Interviewer: How does a binder grip a surface where aromatic rings sit among small polar residues and positive charges? The rings invite burial, but polar groups stripped of water need new partners. That is the problem posed by the KTSC domain-containing protein from Mesorhizobium sp.

The target sequence is: MPSTSVRKTASDPERKVLSVWFVASGKRYEFEEVPPETFAAFTAAFAKGRFFNEHIRNRFRYRQVAAGNDAG

The starting minibinder, 81 residues long, is: SNEDEMDRTRDLLHAAFDDVDEKYKPYVSEFLKKLEKAKTLQEFYNLMVNFYNMMRDKLSPSNAKTLKSIIIDFKKFIENQ

Predicted complex (target, then binder):
């Protein structure tokens, strides 16, 4: 994992949902209405933390998903 | 909740500084440790503002801009409580 702040990402392009798991809090956030090209760009980004703050933060409605048992 | 927003903001700050210049990593690390200990929204906000004022001319334009943006958003959260 090249980023020390983002543990994992997952996308559902059909539903246009992006999930991001953060290292510091252990929490997952689901971002809505995210275009598939944004998923691809995020996956390809070298500096994922910077990409997140520049292109995801404040661009999409989101919800927090409870921390804990997201082991798999 | 207040704790949830502080957790989210810590996540955003870690992300903002993933690419910070190596010579400033110790300062960022100390700042993030202080944020871990912050108990109130006001304390959390004051820590961020103090760090920004100290580092704004040292951090990259990108790091400084993102930090400022995060502080502004946190202030808005406080104002809506």
């Amino acid at each position: 994992m090249p980023s020390t702040s983002v543990r994992k990402t997952a996308s559902d392009p059909e539903r246009k949902v992006l999930s991001v798991w953060f290292v510091a809090s252990g929490k997952r956030y689901e971002f809505e209405e995210v275009p598939p090209e944004t998923f691809a760009a995020f996956t390809a980004a070298f500096a994922k933390g910077r990409f997140f703050n520049e292109h995801i933060r404040n661009r999409f409605r989101y919800r927090q998903v409870a921390a804990g048992n997201d082991a798999g | 909740s207040n704790e949830d927003e502080m957790d989210r903001t810590r996540d955003l700050l870690h992300a903002a500084f993933d690419d910070v210049d190596e010579k400033y990593k110790p300062y960022v690390s100390e700042f993030l440790k202080k944020l871990e200990k912050a108990k109130t929204l006001q304390e959390f906000y004051n820590l961020m503002v103090n760090f920004y004022n100290m580092m704004r001319d040292k951090l990259s334009p990108s790091n400084a801009k993102t930090l400022k943006s995060i502080i502004i958003d946190f202030k808005k959260f406080i104002e809506n409580q």

Designer: It meets the target with helix 1, the following loop and helix 4. All structures and outcomes here come from a computational model's assessment of the interface, and none is confirmed by experiment. Each step is compared with the working design, meaning the best so far.

Interviewer: What does D19N do in the binder's loop?

Designer: It is predicted to be harmless, with no real gain, so Asp19 stays. The aspartate forms a salt bridge with target Arg50, whereas the neutral asparagine rests against target Ala47. That suggests this charge pair is dispensable.

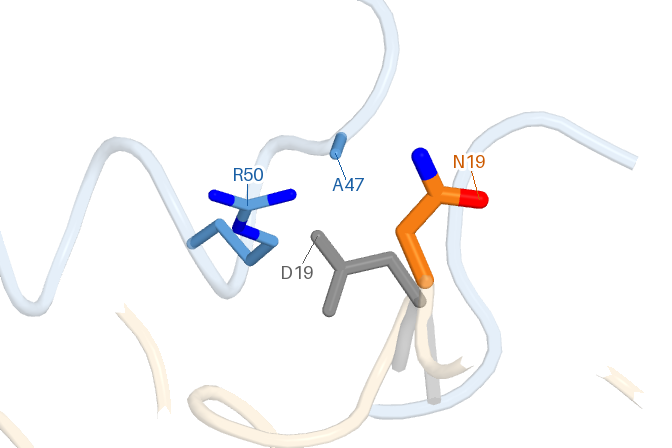
D19N beside target Ala47 and Arg50, with the old side chain gray, the new one orange and target residues blue. Dashes in these pictures mark polar contacts in a single prediction; a bond that most other predictions lack is treated as absent in the text.

Interviewer: And D11N in helix 1, together with D19H in the loop and D73Y in helix 4?

Designer: That ranks far worse and is dropped. Binder Asp11 normally lies against target Phe22 and hydrogen-bonds to both the side chain and backbone of Ser25, while the other two aspartates pair with target Arg50 and Arg57. The variant cannot be placed reliably. Removing three acids may suit this basic surface poorly, but their effects cannot be separated.

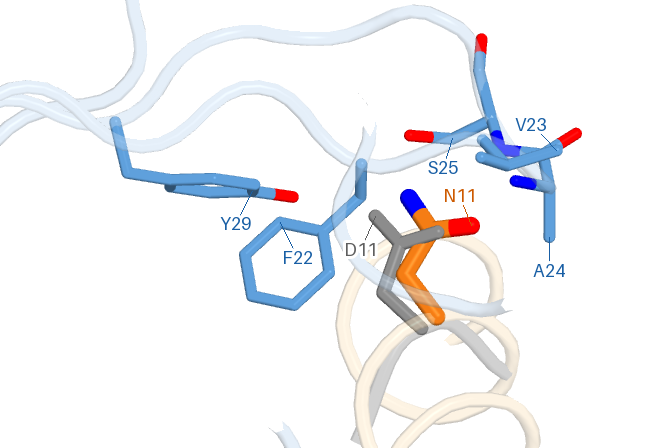
D11N overlaid on the earlier design's pose, with target Phe22, Val23, Ala24, Ser25 and Tyr29.

Interviewer: How about R8Y and H14L in helix 1, with D19Q?

Designer: A large predicted loss, so none is kept. Binder Tyr8 retains the arginine's packing against target Tyr29 and Tyr62 and adds Phe52, but loses the hydrogen bond to Tyr62. Binder Leu14 still meets target Ala24. The glutamine only grazes the target, giving up the salt bridge, and binder Asp18 loses its bond to the backbone of target Gly49. No single mutation can be blamed.

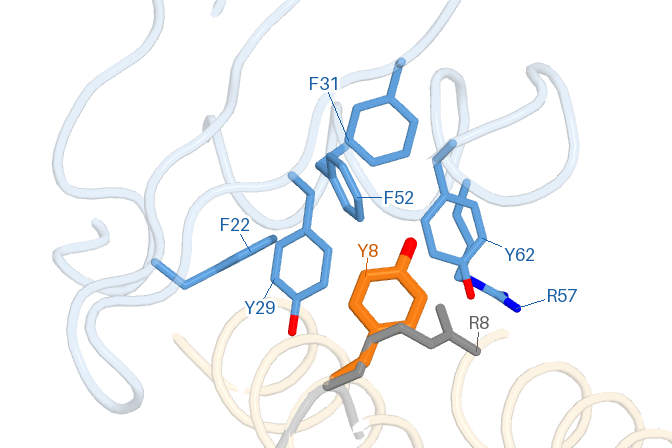
R8Y among target Phe22, Tyr29, Phe31, Phe52, Arg57 and Tyr62.

Interviewer: What happens with D4E, H14Y and A15L, all in helix 1?

Designer: They score far below the working design. The original residues contact target Lys27, Ala24 and Gly49 respectively, and the variant has no trustworthy placement. All three side chains grow, so crowding is plausible, especially where a small alanine lies against a glycine, though this step does not isolate it.

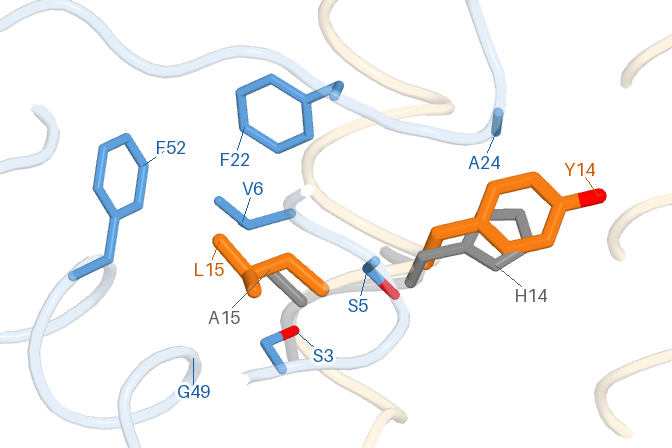
A15L and H14Y near target Ser5, Phe22, Ala24, Gly49 and Phe52.

Interviewer: And S69Y, in helix 4?

Designer: It ranks lower, and the serine stays. Its small hydroxyl hydrogen-bonds to target Arg57, which the tyrosine only brushes. Tyrosine has a hydroxyl too, but probably holds it too far out to serve.

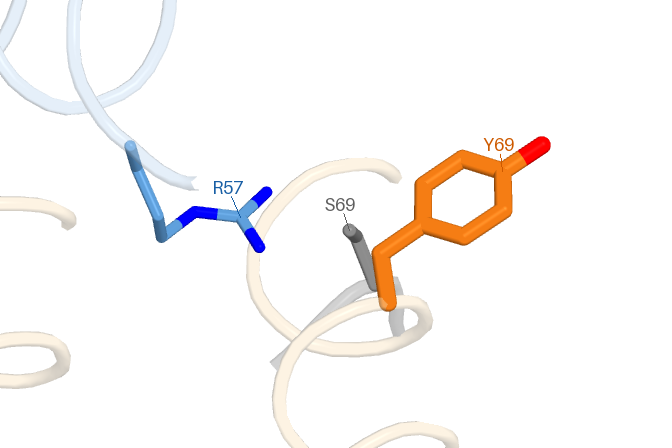
S69Y beside target Arg57.

Interviewer: What about A16Y, in helix 1?

Designer: It is predicted to be very harmful. The tyrosine packs against target Asn53, which the alanine hardly reaches, and new contacts form with target Ser5. However, binder Thr66 loses its packing on that asparagine, and binder Asp18 loses its bond to target Gly49. The ring may be displacing a better arrangement.

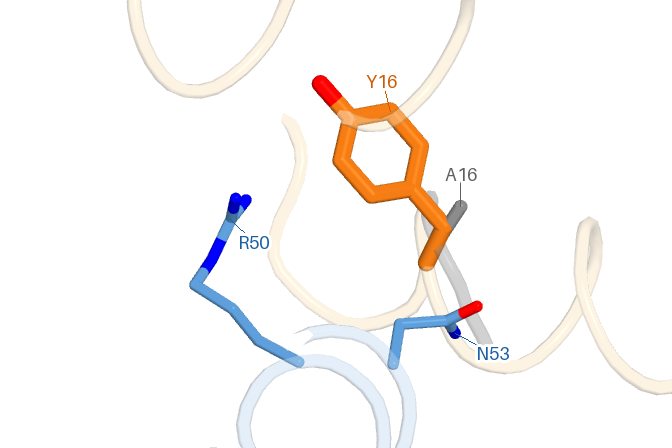
A16Y with target Arg50 and Asn53.

Interviewer: How does D18S fare in the loop?

Designer: It ranks far lower. Binder Asp18 hydrogen-bonds to the side chains of target Ser3 and Ser5 and to the backbone of Ser5 and Gly49. With serine, the model finds no dependable arrangement. A short, neutral hydroxyl presumably cannot span two target loops as a carboxylate does.

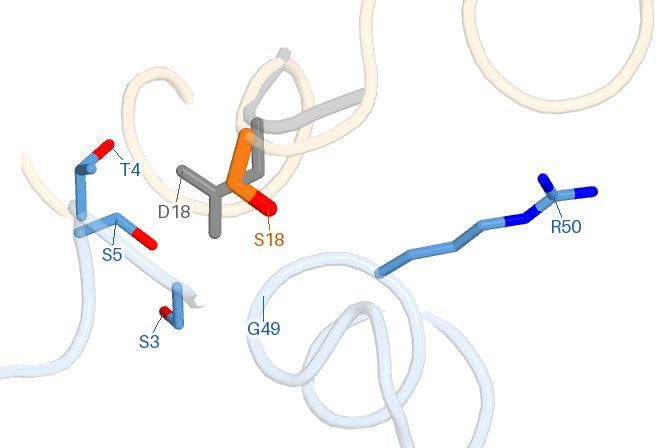
D18S with target Ser3, Thr4, Ser5, Gly49 and Arg50.

Interviewer: And L12Y and H14L in helix 1, combined with D18Q?

Designer: The predicted loss is large. Binder Leu12 ordinarily nestles against target Phe52 and Arg57, but the variant's position is too uncertain to read new contacts. Tyrosine might overfill that space, and glutamine removes the charge from the loop's bonding network. Either could contribute, as could losing the histidine.

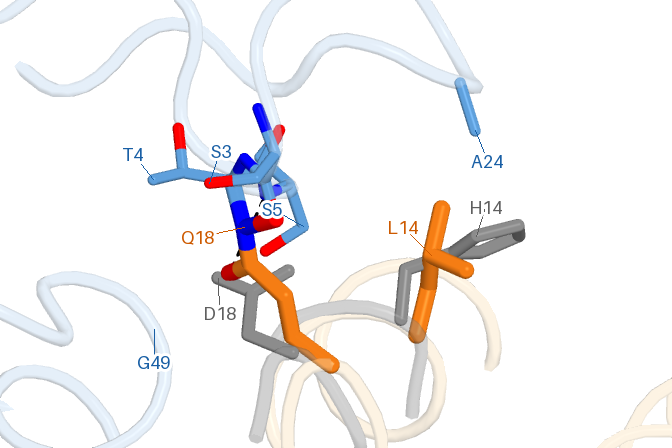
D18Q and H14L with target Ser3, Thr4, Ser5, Ala24 and Gly49.

Interviewer: What does D7Q do in helix 1?

Designer: It scores far below the working design. Glutamine keeps the packing against target Ser25 and Lys27 but cannot form the aspartate's salt bridge to that lysine. Since the packing survives, the negative charge seems to be what matters.

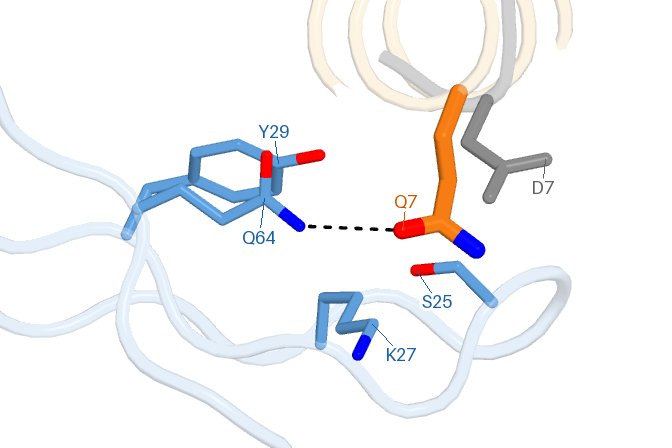
D7Q near target Ser25, Lys27, Tyr29 and Gln64.

Interviewer: And I70N, in helix 4?

Designer: It ranks much worse. The isoleucine only skims target Asn53 and Arg57, while the asparagine hydrogen-bonds to Arg57. Other contacts appear too, though binder Asp18 again loses its bond to target Gly49. The contacts do not readily explain so large a drop; perhaps isoleucine supports the binder's own fold.

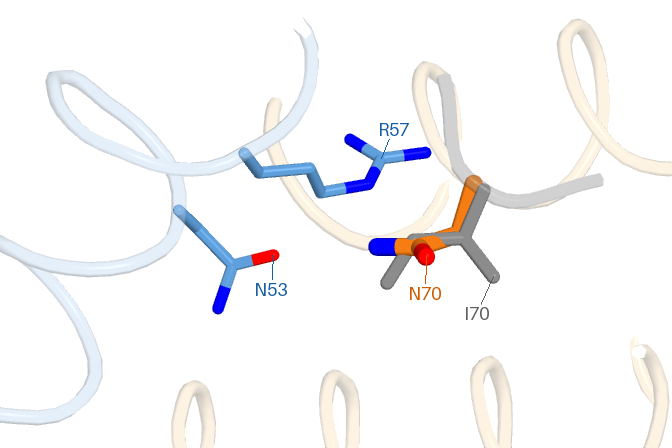
I70N beside target Asn53 and Arg57.

Interviewer: What about T66N, one helical turn away?

Designer: That is a predicted loss. Threonine packs against target Asn53, whereas asparagine makes only glancing contact with Asn53, Glu54 and Arg57. The branched, methyl-bearing side chain probably fits more snugly.

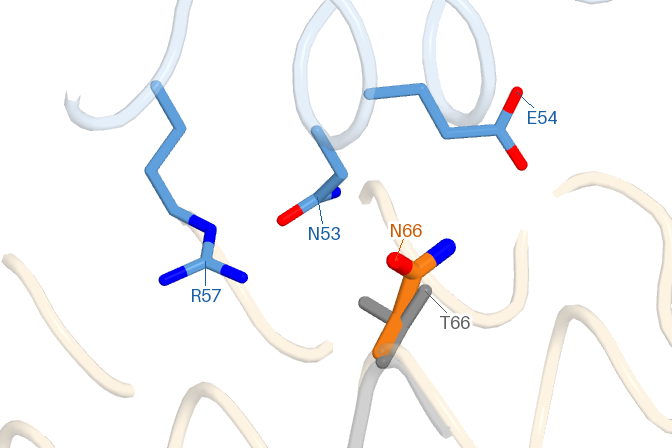
T66N with target Asn53, Glu54 and Arg57.

Interviewer: And D73H, farther along that helix?

Designer: It is predicted to be harmful. Histidine preserves the hydrogen bond to target Asn58 but gives up the salt bridge with Arg57. Being mostly neutral, it apparently does only part of the aspartate's job.

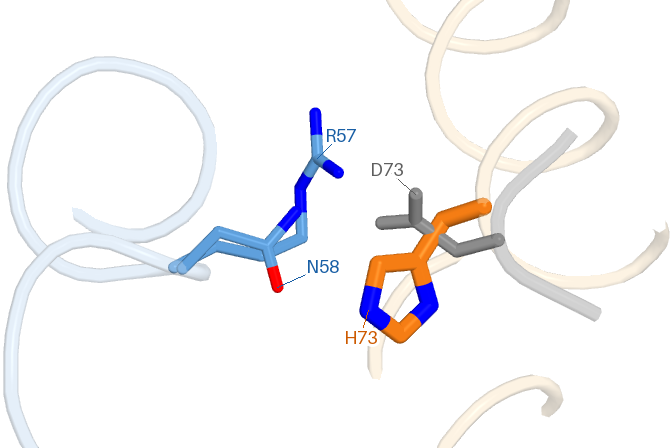
D73H beside target Arg57 and Asn58.

Interviewer: How does H14F do in helix 1?

Designer: It ranks lower. Either ring packs against target Ala24, but with phenylalanine, binder Asp18 loses a hydrogen bond to target Ser3. The smaller, polar histidine may be a better neighbor for that network.

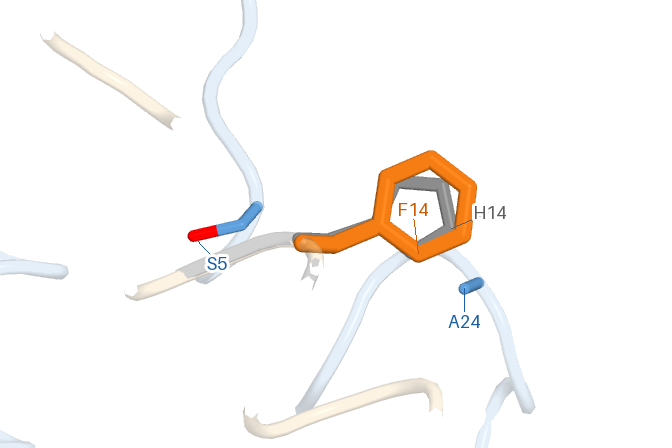
H14F near target Ser5 and Ala24.

Interviewer: What about R8E in helix 1, with S69N and D73F in helix 4?

Designer: Together they rank far worse, leaving the starting sequence as the working design. No reliable complex emerges. The mutations replace the arginine lying against target Tyr29 and Tyr62 and both polar partners of target Arg57, so the damage could come from either helix.

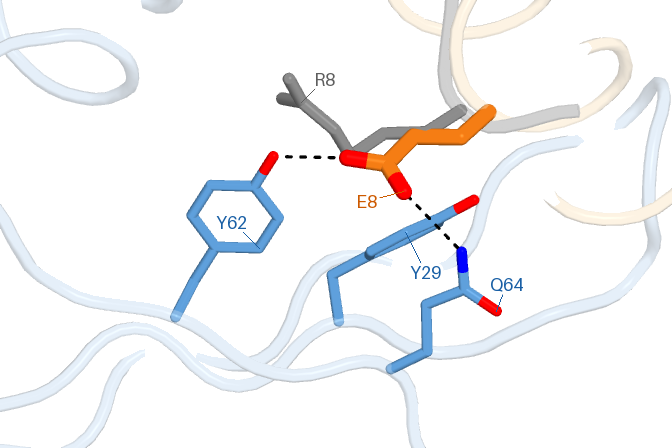
R8E with target Tyr29, Tyr62 and Gln64.

Interviewer: And R8F on its own?

Designer: It is a large predicted gain and enters the working design. Phenylalanine keeps the packing against target Tyr29 and Tyr62 while giving up arginine's hydrogen bond to Tyr62. A rigid, nonpolar ring probably suits these aromatics better than a flexible, charged chain. The earlier tyrosine came with two other mutations, so its poor showing could reflect either those companions or its extra hydroxyl.

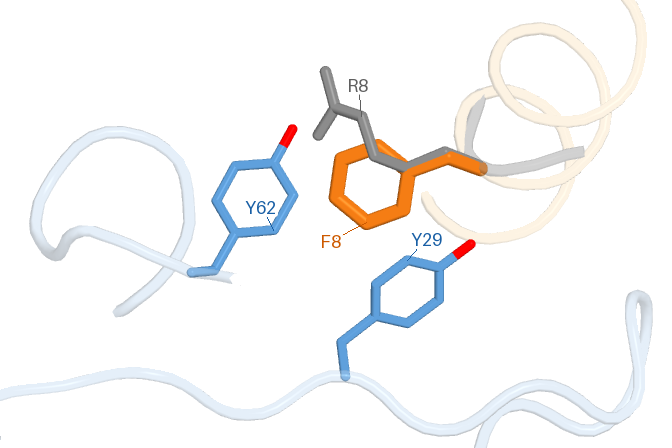
R8F beside target Tyr29 and Tyr62.

Interviewer: What follows from D18E in the loop, E36K in helix 2 and L67F in helix 4?

Designer: The set scores above the working design, and all three are carried forward. Binder Glu18 keeps the charge and the bonds to target Ser3, Ser5 and Gly49. It now bonds to the backbone of target Thr4 instead of its side chain, and no longer packs against Ser5. Binder Asp11 and His14 gain packing against target Ser25 and Val23 respectively. Neither binder Lys36 nor Phe67 makes steady target contact, but they could affect the fold, so the credit belongs to the group.

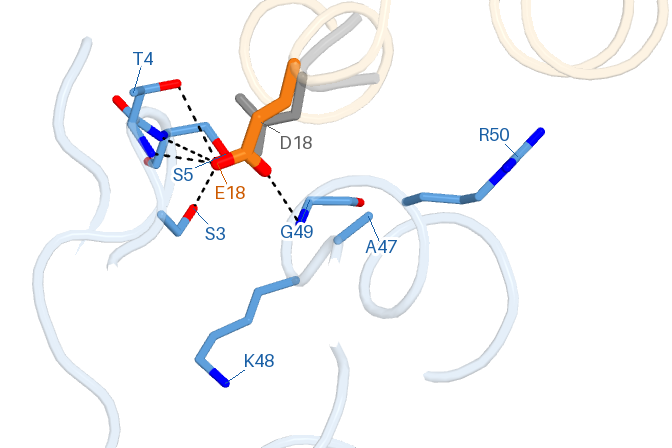
D18E among target Ser3, Thr4, Ser5, Ala47, Lys48, Gly49 and Arg50.

Interviewer: And L12T in helix 1, K33S in helix 2 and S62I in helix 4?

Designer: They rank worse and are discarded. Binder Thr12 keeps leucine's partners, including target Phe52 and Arg57, though it offers less nonpolar surface. Binder Ile62 trades serine's hydrogen bonds with target Arg50 and Glu54 for packing against Arg50. Either change might outweigh the new contact between binder Ile70 and target Arg57. Binder position 33 has no steady target contact before or after.

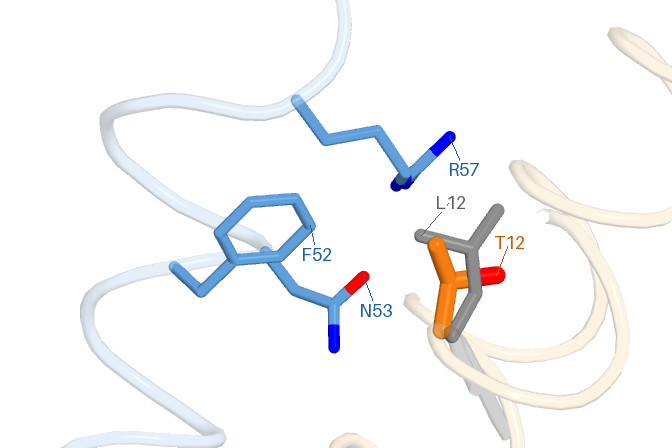
L12T with target Phe52, Asn53 and Arg57.

Interviewer: What does D4V do, early in helix 1?

Designer: It ranks about level, so Asp4 stays. Valine exchanges the salt bridge with target Lys27 for packing against Gln64. Binder Asp7 gains a hydrogen bond to that glutamine while losing its packing on the lysine, and binder Phe8 adds contacts with target Tyr29 and Phe31. These changes may simply cancel.

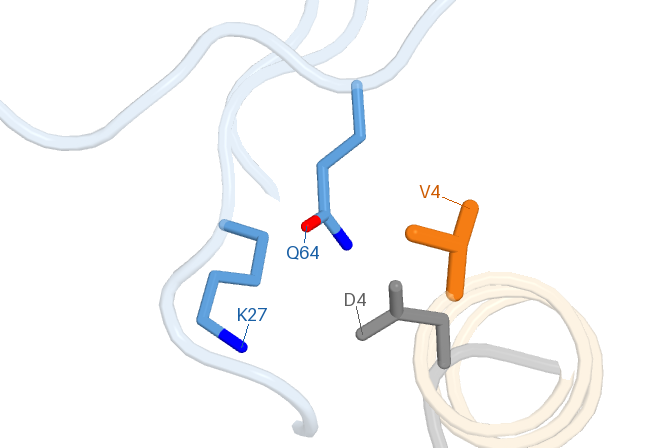
D4V near target Lys27 and Gln64.

Interviewer: Which design comes out best overall?

Designer: The one carrying R8F, D18E, E36K and L67F. It ranks far higher than the start, and its interface is predicted with confidence.

Its sequence is: SNEDEMDFTRDLLHAAFEDVDEKYKPYVSEFLKKLKKAKTLQEFYNLMVNFYNMMRDKLSPSNAKTFKSIIIDFKKFIENQ

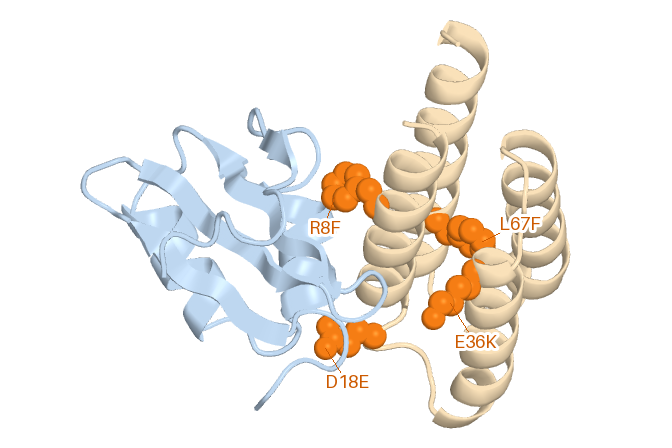
The whole final complex, with the target pale blue, the binder pale orange and side chains that differ from the start as orange spheres.

Interviewer: So what does this target want from a binder?

Designer: The predictions favor nonpolar packing framed by well-placed acids. On the binder, that means phenylalanine at position 8 against target Tyr29 and Tyr62, aspartates at 7 and 73 for target Lys27 and Arg57, and a carboxylate at 18 linking the target loops around Ser5 and Gly49. They also favor keeping binder His14, Thr66, Ser69 and Ile70. Binder Asp11, Leu12, Ala15 and Ser62 look worth preserving, although that evidence comes only from combined mutations. The salt bridges at binder positions 4 and 19 appear negotiable.

The predictions argue against neutralizing binder positions 7, 18 or 73, and against a bulky tyrosine at 16 or 69. They also caution against judging a mutation by its new contact alone, since a design can gain a hydrogen bond and still rank far lower.